An arginine on the target, Replication protein from Pseudomonadota, touches both helices of the 64-residue minibinder that serves as the starting design. Every structure and every effect on binding here is computed, a judgment from a predicted interface with no measurement behind it.

Target sequence: MRQSGAAWVNIQSGYLDEGNGPILQPIPYGVMPRLALAWVSTIAVRNKEREIRIGDSAAEFLRLMGMGYDGRRYSTLRKQMHALAACRLQLGFKGRTYNGQPIEQFDAWIANRNSKQRLLWPGTMVLSEGYFNSLIDSAVPLDNRALIALKGSALALDIYAWLAHRLHRIEGRGTKLYWKPLREQFAQEYTGKDPDKDFKKKFVPALRKELAVYPQAKVSQIRGGFLLVGSPPPIPYKGGPLK

Starting binder: DDDDDILYALYDFLSFLLKAWRLQARRRGGDDDDAEEEAREEDRLFTKMMERFMREERERRRRR

Co-folded model of the target and the binder:
């Protein structure tokens, strides 16, 4: 069963050990941690890397986020970045659920109890692989004109959305996908005496219909199924944000 | 093609994430005018940041 189309998020606090054992952090709060996550997420996607350089100082990072250069903001930044580094994020967006830490490593701000080490500005942050993959997957837009053309076939819409999210992640010579896995994925609604034959009779026309409105998709029929080759998403974005 | 369009699509996802996160933080009680003003300021800063990133990416693409 498909959930409501509404998107959602839940943020949970976590623990950090600053050198004196684990201390529960607050939930990240305010503009600073939210813009910080957006900034590092954007750089990670642009560079296609999970390790992000965040400047040579806290003041530089504040400037990168457009927050201004205020010495009082250093303490706030540290508190909120620790809270962000410790938190767990659960989100649902466009039919996917992510659950995990957005930040994998943020080591330089953790103090050791047995020394009065000054906290060094870390210079980098490392996003978790799960969060980074959710960013990449969530950035695939669907063409509204294609959705309108396919609105009469739930199967064609399901295939379109699935290929839009899958094809751009395929590397190399491609992936073979045989009838049994396809039926298991899409045939929850198909019953009858010969469900394989009934599924095939519905799937091929639905696939052909969606390929007509997603021409960049490199899908070819092979013996026993299909070959899926790495393909760009259905539409590129253009220009800046609309407003 | 290249990464310009993925940055624009990322804007949509990050806008959702930031708005939903802000709403969770407001669960303590009723709304007030300070919270709404803070939300408008956050949205403005986020939009400026993303527009800057998109401009920078277009510049890099032209220099290659």
């Amino acid at each position: 069963m498909r959930q409501s189309g509404a998107a959602w998020v839940n943020i949970q606090s976590g623990y950090l050990d600053e050198g004196n054992g684990p201390i529960l952090q607050p939930i990240p709060y305010g503009v600073m941690p939210r813009l910080a996550l957006a900034w590092v997420s954007t750089i990670a996607v642009r560079n296609k890397e999970r390790e992000i350089r965040i400047g040579d100082s806290a003041a530089e990072f504040l400037r990168l986020m457009g927050m201004g250069y205020d010495g009082r903001r250093y303490s706030t930044l540290r508190k909120q970045m620790h809270a962000l580094a410790a938190c767990r994020l659960q989100l649902g967006f466009k039919g996917r659920t992510y659950n995990g830490q957005p930040i994998e490593q943020f080591d330089a701000w953790i103090a050791n109890r047995n020394s009065k080490q000054r906290l060094l500005w870390p210079g980098t942050m490392v996003l978790s692989e799960g969060y980074f993959n959710s960013l990449i997957d969530s950035a695939v837009p669907l063409d509204n004109r294609a959705l309108i053309a396919l609105k009469g076939s739930a199967l064609a819409l399901d295939i379109y959305a699935w290929l839009a999210h899958r094809l751009h992640r395929i590397e190399g010579r491609g992936t073979k996908l045989y009838w049994k896995p396809l039926r298991e994925q899409f045939a929850q609604e198909y019953t009858g005496k010969d469900p394989d034959k009934d599924f095939k009779k519905k799937f091929v026309p639905a696939l052909r219909k969606e390929l007509a409105v997603y021409p960049q998709a490199k899908v070819s029929q092979i013996r026993g199924g299909f070959l899926l080759v790495g393909s760009p998403p259905p539409i590129p974005y253009k220009g800046g944000p609309l407003k | 093609d290249d990464d310009d369009d993925i940055l624009y699509a990322l804007y949509d996802f990050l806008s959702f994430l930031l708005k939903a996160w802000r709403l969770q933080a407001r669960r303590r009680g009723g709304d007030d005018d300070d919270a709404e003003e803070e939300a408008r300021e956050e949205d403005r800063l986020f939009t400026k940041m993303m527009e800057r990133f998109m401009r920078e990416e277009r510049e890099r693409r032209r220099r290659r």

That arginine, R34, lies against W21 on the binder's first helix and forms a salt bridge with E42 on its second. Each round makes substitutions in the running best, initially this starting binder, and is compared with it.

In the model, do D12F, F13H and S15R tighten or loosen the complex? They tighten it greatly, and all become part of the running best. On the first helix, D12 gives up a salt bridge to target K94, while F12 nestles against target L142, L157, D158 and A161. R15 pairs with D158, where serine had no stable partner. H13 retains target F93 and S138 but leaves L91 and L135. Covering a largely hydrophobic patch and matching its neighboring charge probably outweigh the losses.

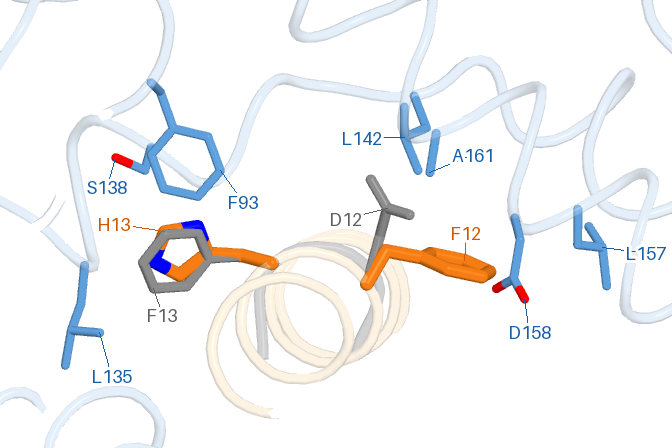
F13H and D12F near target F93, L142 and L157, with the old binder overlaid on the new pose, old side chains gray, new ones orange and target residues blue. Here and below, any dashes link polar atoms that lie close in one sampled model; the text counts only contacts that most of the models share.

Suppose L10V and R15H were present. Would the binder be poorer? Yes, the prediction is far poorer, and both are discarded. The shorter V10 keeps target V45 but no longer reaches T42. H15 offers target D158 a hydrogen bond in place of a salt bridge. Binder K19 picks up that pairing, apparently without making good the loss.

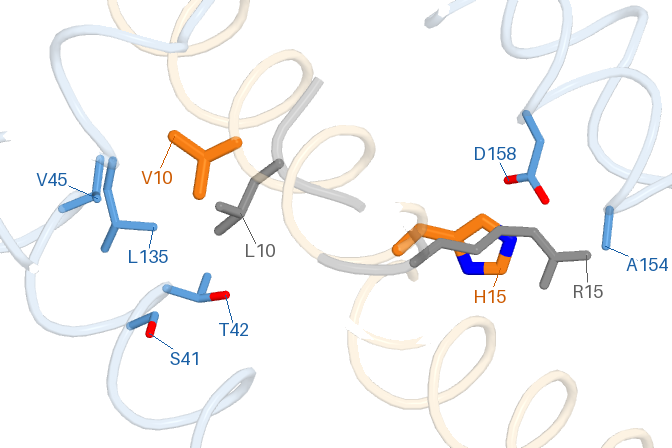
L10V and R15H near target T42, V45 and D158.

Might you tell me whether F16L, Q24H and M50A make a weaker binder? Yes, a much weaker one is predicted, so none stays. F16 lay against target D158, W162, Q185 and F186, Q24 against V9, and M50 against T42. The variant cannot be placed reliably, leaving no new contacts to explain the result.

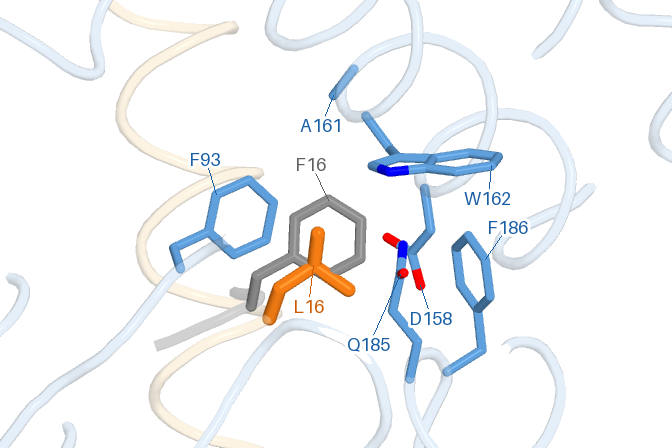
F16L near target D158, W162, Q185 and F186.

Do F53Y and E57R, on the second helix, tighten or loosen the modelled complex? They loosen it sharply and are dropped. Y53 loses phenylalanine's contact with target W39. R57 brings positive charge beside target R46, which loses its salt bridge to binder E56. Repulsion and a poorly accommodated hydroxyl are both plausible causes.

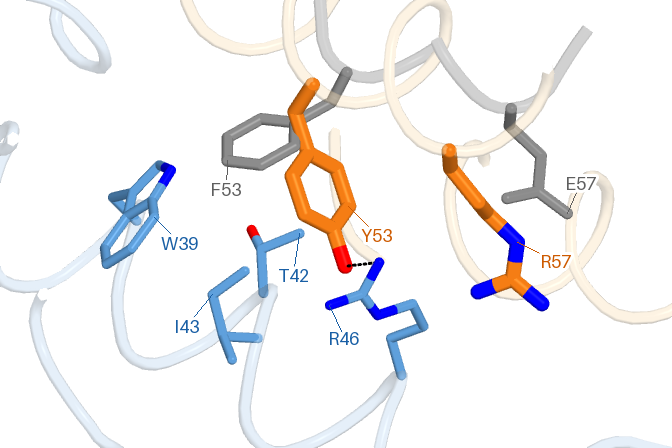
F53Y and E57R near target W39, T42, I43 and R46.

Suppose the binder carried F16R and D43H. Would it be poorer? No, it is predicted to be better, and both join the running best. R16 leaves the target patch around W162 for F93. H43, replacing an uninvolved aspartate, hydrogen-bonds to the target's K151 backbone and touches A154. Binder Y8 and Y11 also gain target N144 and L147, respectively, so the benefit may be distributed.

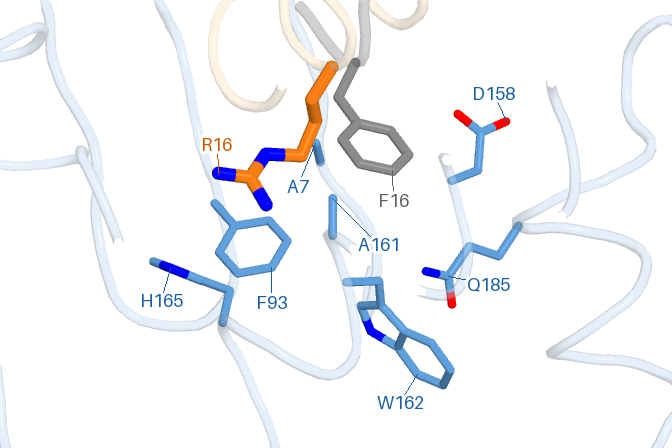
F16R near target F93, W162 and Q185.

I was wondering whether Y8F and E57D weaken the binder. Not weaker in the prediction, just about equivalent, and the running best stands. F8 meets target N144 and L147 as tyrosine did, suggesting the hydroxyl is dispensable. Either acid at position 57 only grazes target R46.

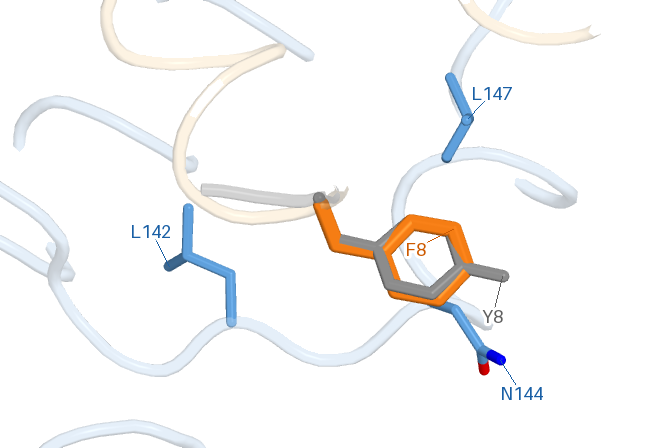
Y8F near target L142, N144 and L147.

Do I6R, F53I and E57N tighten or loosen the computed complex? They tighten it, and all are carried forward. R6 rests on target V45, which isoleucine only brushed. I53 preserves target W39, T42 and I43 without a ring, and neutral N57 takes over its contact with R46. Closer fit may compensate for binder E56 losing its salt bridge to R46.

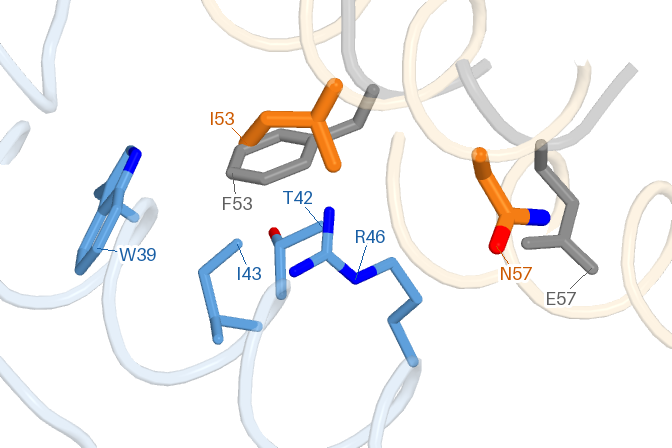
F53I and E57N near target W39, T42, I43 and R46.

Would R26Y, E42V and R52S make a poorer binder? Yes, far poorer by prediction, and they are set aside. Y26 forfeits a salt bridge to target E189. V42 still touches target V31 and R34 but cannot pair with the arginine's charge. S52 loses a hydrogen bond to the target's L64 backbone. Any of these polar losses could matter.

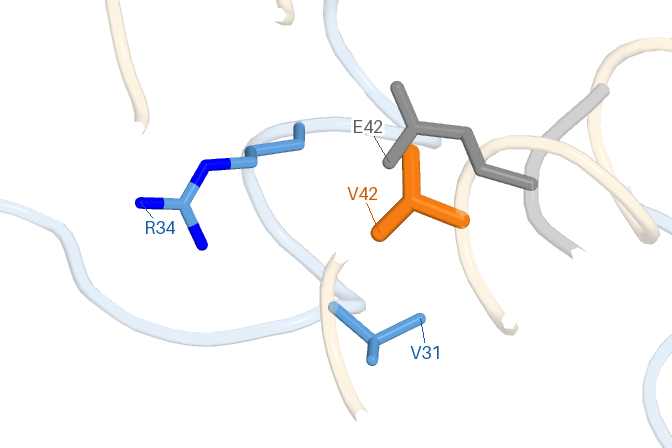
E42V near target V31 and R34.

Can you tell me whether A9Y, E38D and A39L weaken the binder? Yes, greatly in the model, so none is kept. Y9 presses against target loop residues A139, V140 and L142, where alanine made only light contact with the loop. The shorter D38 loses its salt bridge to target R34, and L39 finds no lasting partner. Binder R22 and R26 also stop pairing with target E189, so extra bulk seems a poor exchange for these charge pairs.

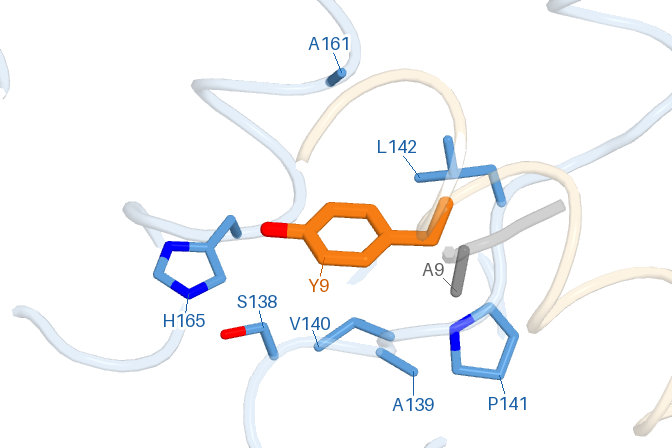
A9Y near target A139, V140 and L142.

In the model, do F12Y and L14A tighten or loosen the complex? They loosen it greatly and are rejected. Y12 moves from target L142, L157 and Y160 toward W162 and H165, perhaps because its hydroxyl suits the leucines poorly. A14 scarcely reaches target A38 and loses S41, probably leaving a gap.

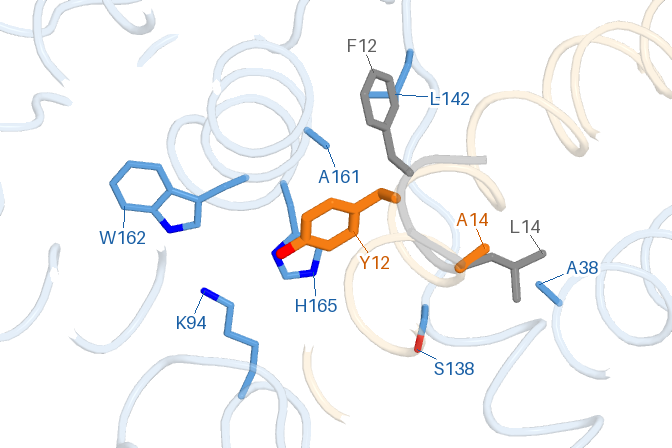
F12Y and L14A near target A38, L142, W162 and H165.

Suppose R15M, R16F and M54F were present. Would binding be poorer? Yes, poorer binding is predicted, and the running best holds. M15 keeps target L157 but loses the D158 salt bridge and the hydrogen bond to A154's backbone. F16 swaps target F93 for A6, A7 and A161, while F54 loses L147. Hydrophobic contact alone appears not to replace what R15 supplies.

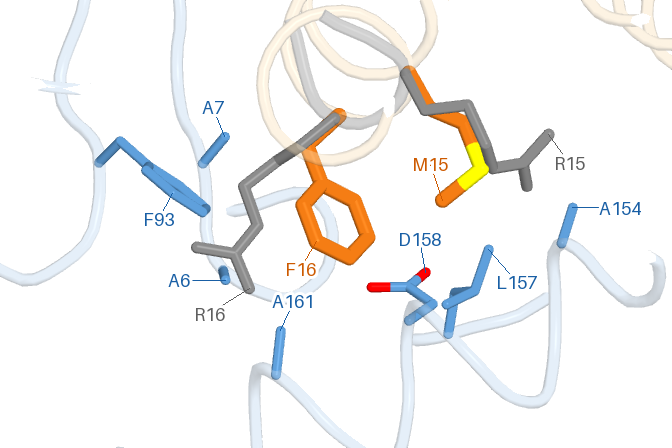
R16F and R15M near target A7, F93, L157 and D158.

I wonder whether D2Q and R28F make the binder weaker. Yes, the model finds it weaker, and neither stays. The previously free position 2 just skims target I235. R28 hydrogen-bonded to target N10 and the I11 backbone and touched I27. Phenylalanine cannot donate those bonds and makes no persistent contact, which is the likelier cost.

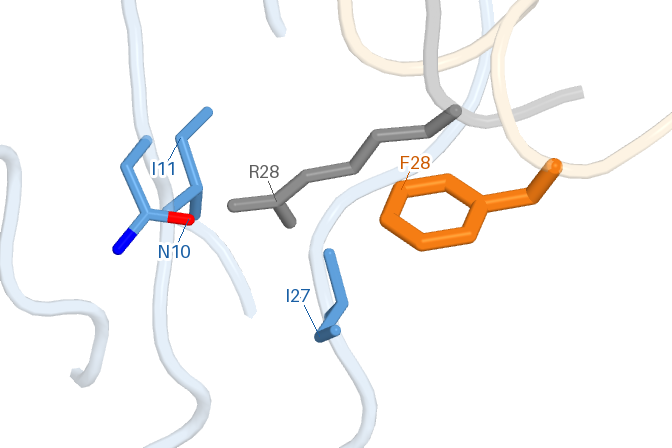
R28F near target N10, I11 and I27.

Do D5A, Y11E and R16S tighten or loosen the predicted complex? They loosen it and are left behind. A5 gains target L142, but E11 abandons L147 and L157, and S16 loses F93. Binder F12 also slips off target L142 and L157. A carboxylate is probably a poor cover for this leucine-rich surface.

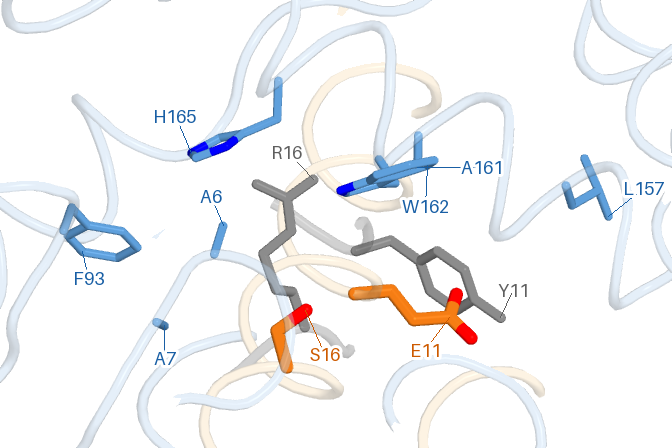
R16S and Y11E near target F93 and L157.

With R6L, L7A and R16Y, would the binder be poorer? Yes, far poorer in the computation, and all are discarded. L6 keeps target V45, but A7 loses R46, and Y16 trades F93 for the target's A7 and Q185. Binder L10 and F12 lose target T42 and L142, respectively, suggesting that the first helix sits less well.

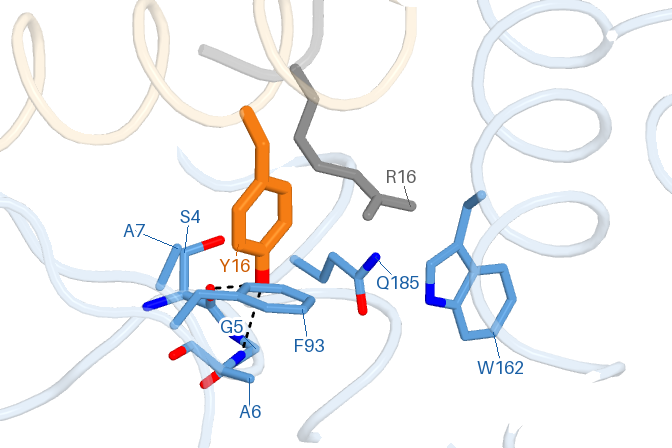
R16Y near target A7, F93 and Q185.

Might R16T and A20L make a weaker binder? Yes, a weaker one is expected, and neither is adopted. T16 retains target F93, while L20 extends beyond target W8 and V9 to R2, Q3, S4 and A7. More contact need not help: binder R26 loses target E189, and R28 its bond to the I11 backbone, possibly because leucine needs more room.

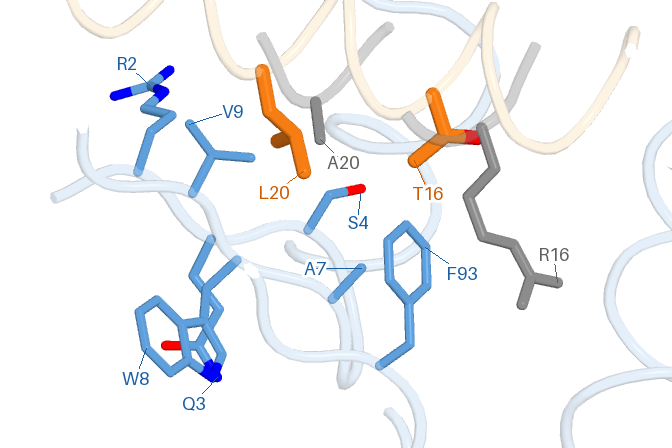
A20L and R16T near target W8, V9 and F93.

Do D3K and R60S tighten or loosen the modelled complex? Neither; it is essentially unchanged, as is the running best. Position 3 exchanges a salt bridge to target K48 for a backbone hydrogen bond with N144. S60 removes a positive charge near target R46. These effects may cancel, or the binder's ends may matter little.

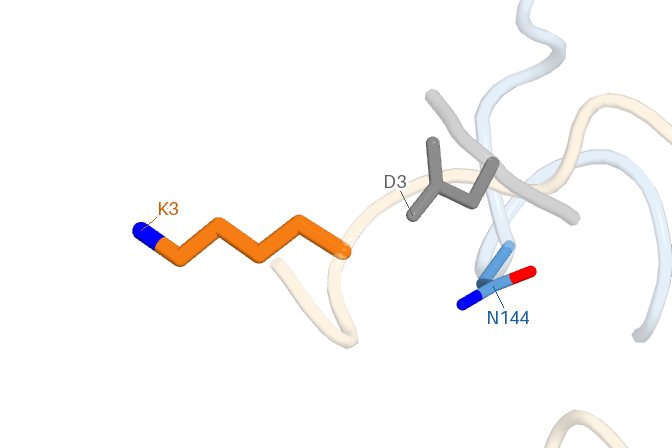
D3K near target N144, with the old binder overlaid on the new pose.

Suppose R15S, R16T and L23E were present. Would the binder be poorer? Yes, it is predicted to be poorer, and they are dropped. T16 again keeps target F93, but S15 loses A154, L157 and D158, and binder K19 also releases D158. E23 loses leucine's contacts with target Q188 and E189, perhaps repelled by the latter.

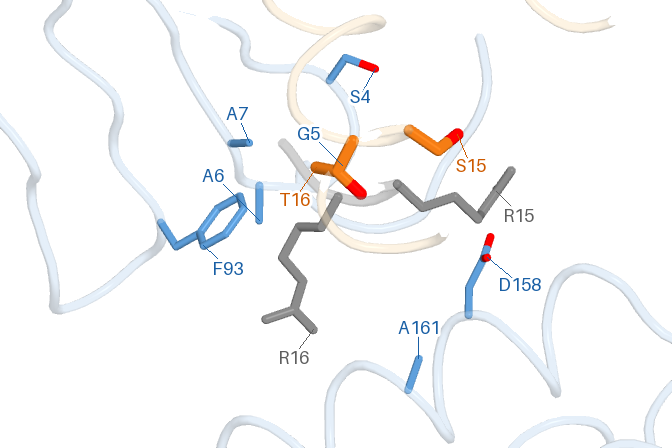
R16T and R15S near target F93 and D158.

The overall best comes from round seven and is predicted to bind far better than the start. It carries I6R, D12F, F13H, S15R, F16R, D43H, F53I and E57N, none of them tested alone.

Final binder: DDDDDRLYALYFHLRRLLKAWRLQARRRGGDDDDAEEEAREEHRLFTKMMERIMRENRERRRRR

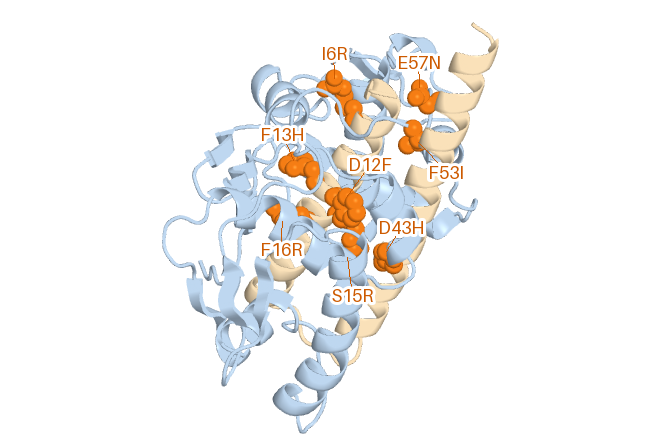
The final complex, with the target pale blue, the binder pale orange and side chains that differ from the start as orange spheres.

The predictions favor hydrophobic coverage bordered by matched charges. On the binder's first helix, that means F12 against target L142, L157, Y160 and A161, a ring at 11 over L147 and L157, and leucines at 10 and 14 along the target helix bearing A38 and T42. The unvaried W21 occupies a broad, mostly nonpolar site around target P33 and L37. Arginine is favored at binder 15 for target D158, at 26 for E189, at 28 for N10 and I11, and, less clearly, at 16 beside F93.

On the second helix, the predictions favor glutamates at 38 and 42 for target R34, H43 by the K151 backbone, and a nonpolar residue at 53 against W39. They caution against positive charge at binder 57 beside target R46, tyrosine at 12 or 53, bulk at 9 or 20, and shortening the leucines at 7, 10 and 14, though each warning rests on substitutions made in combination.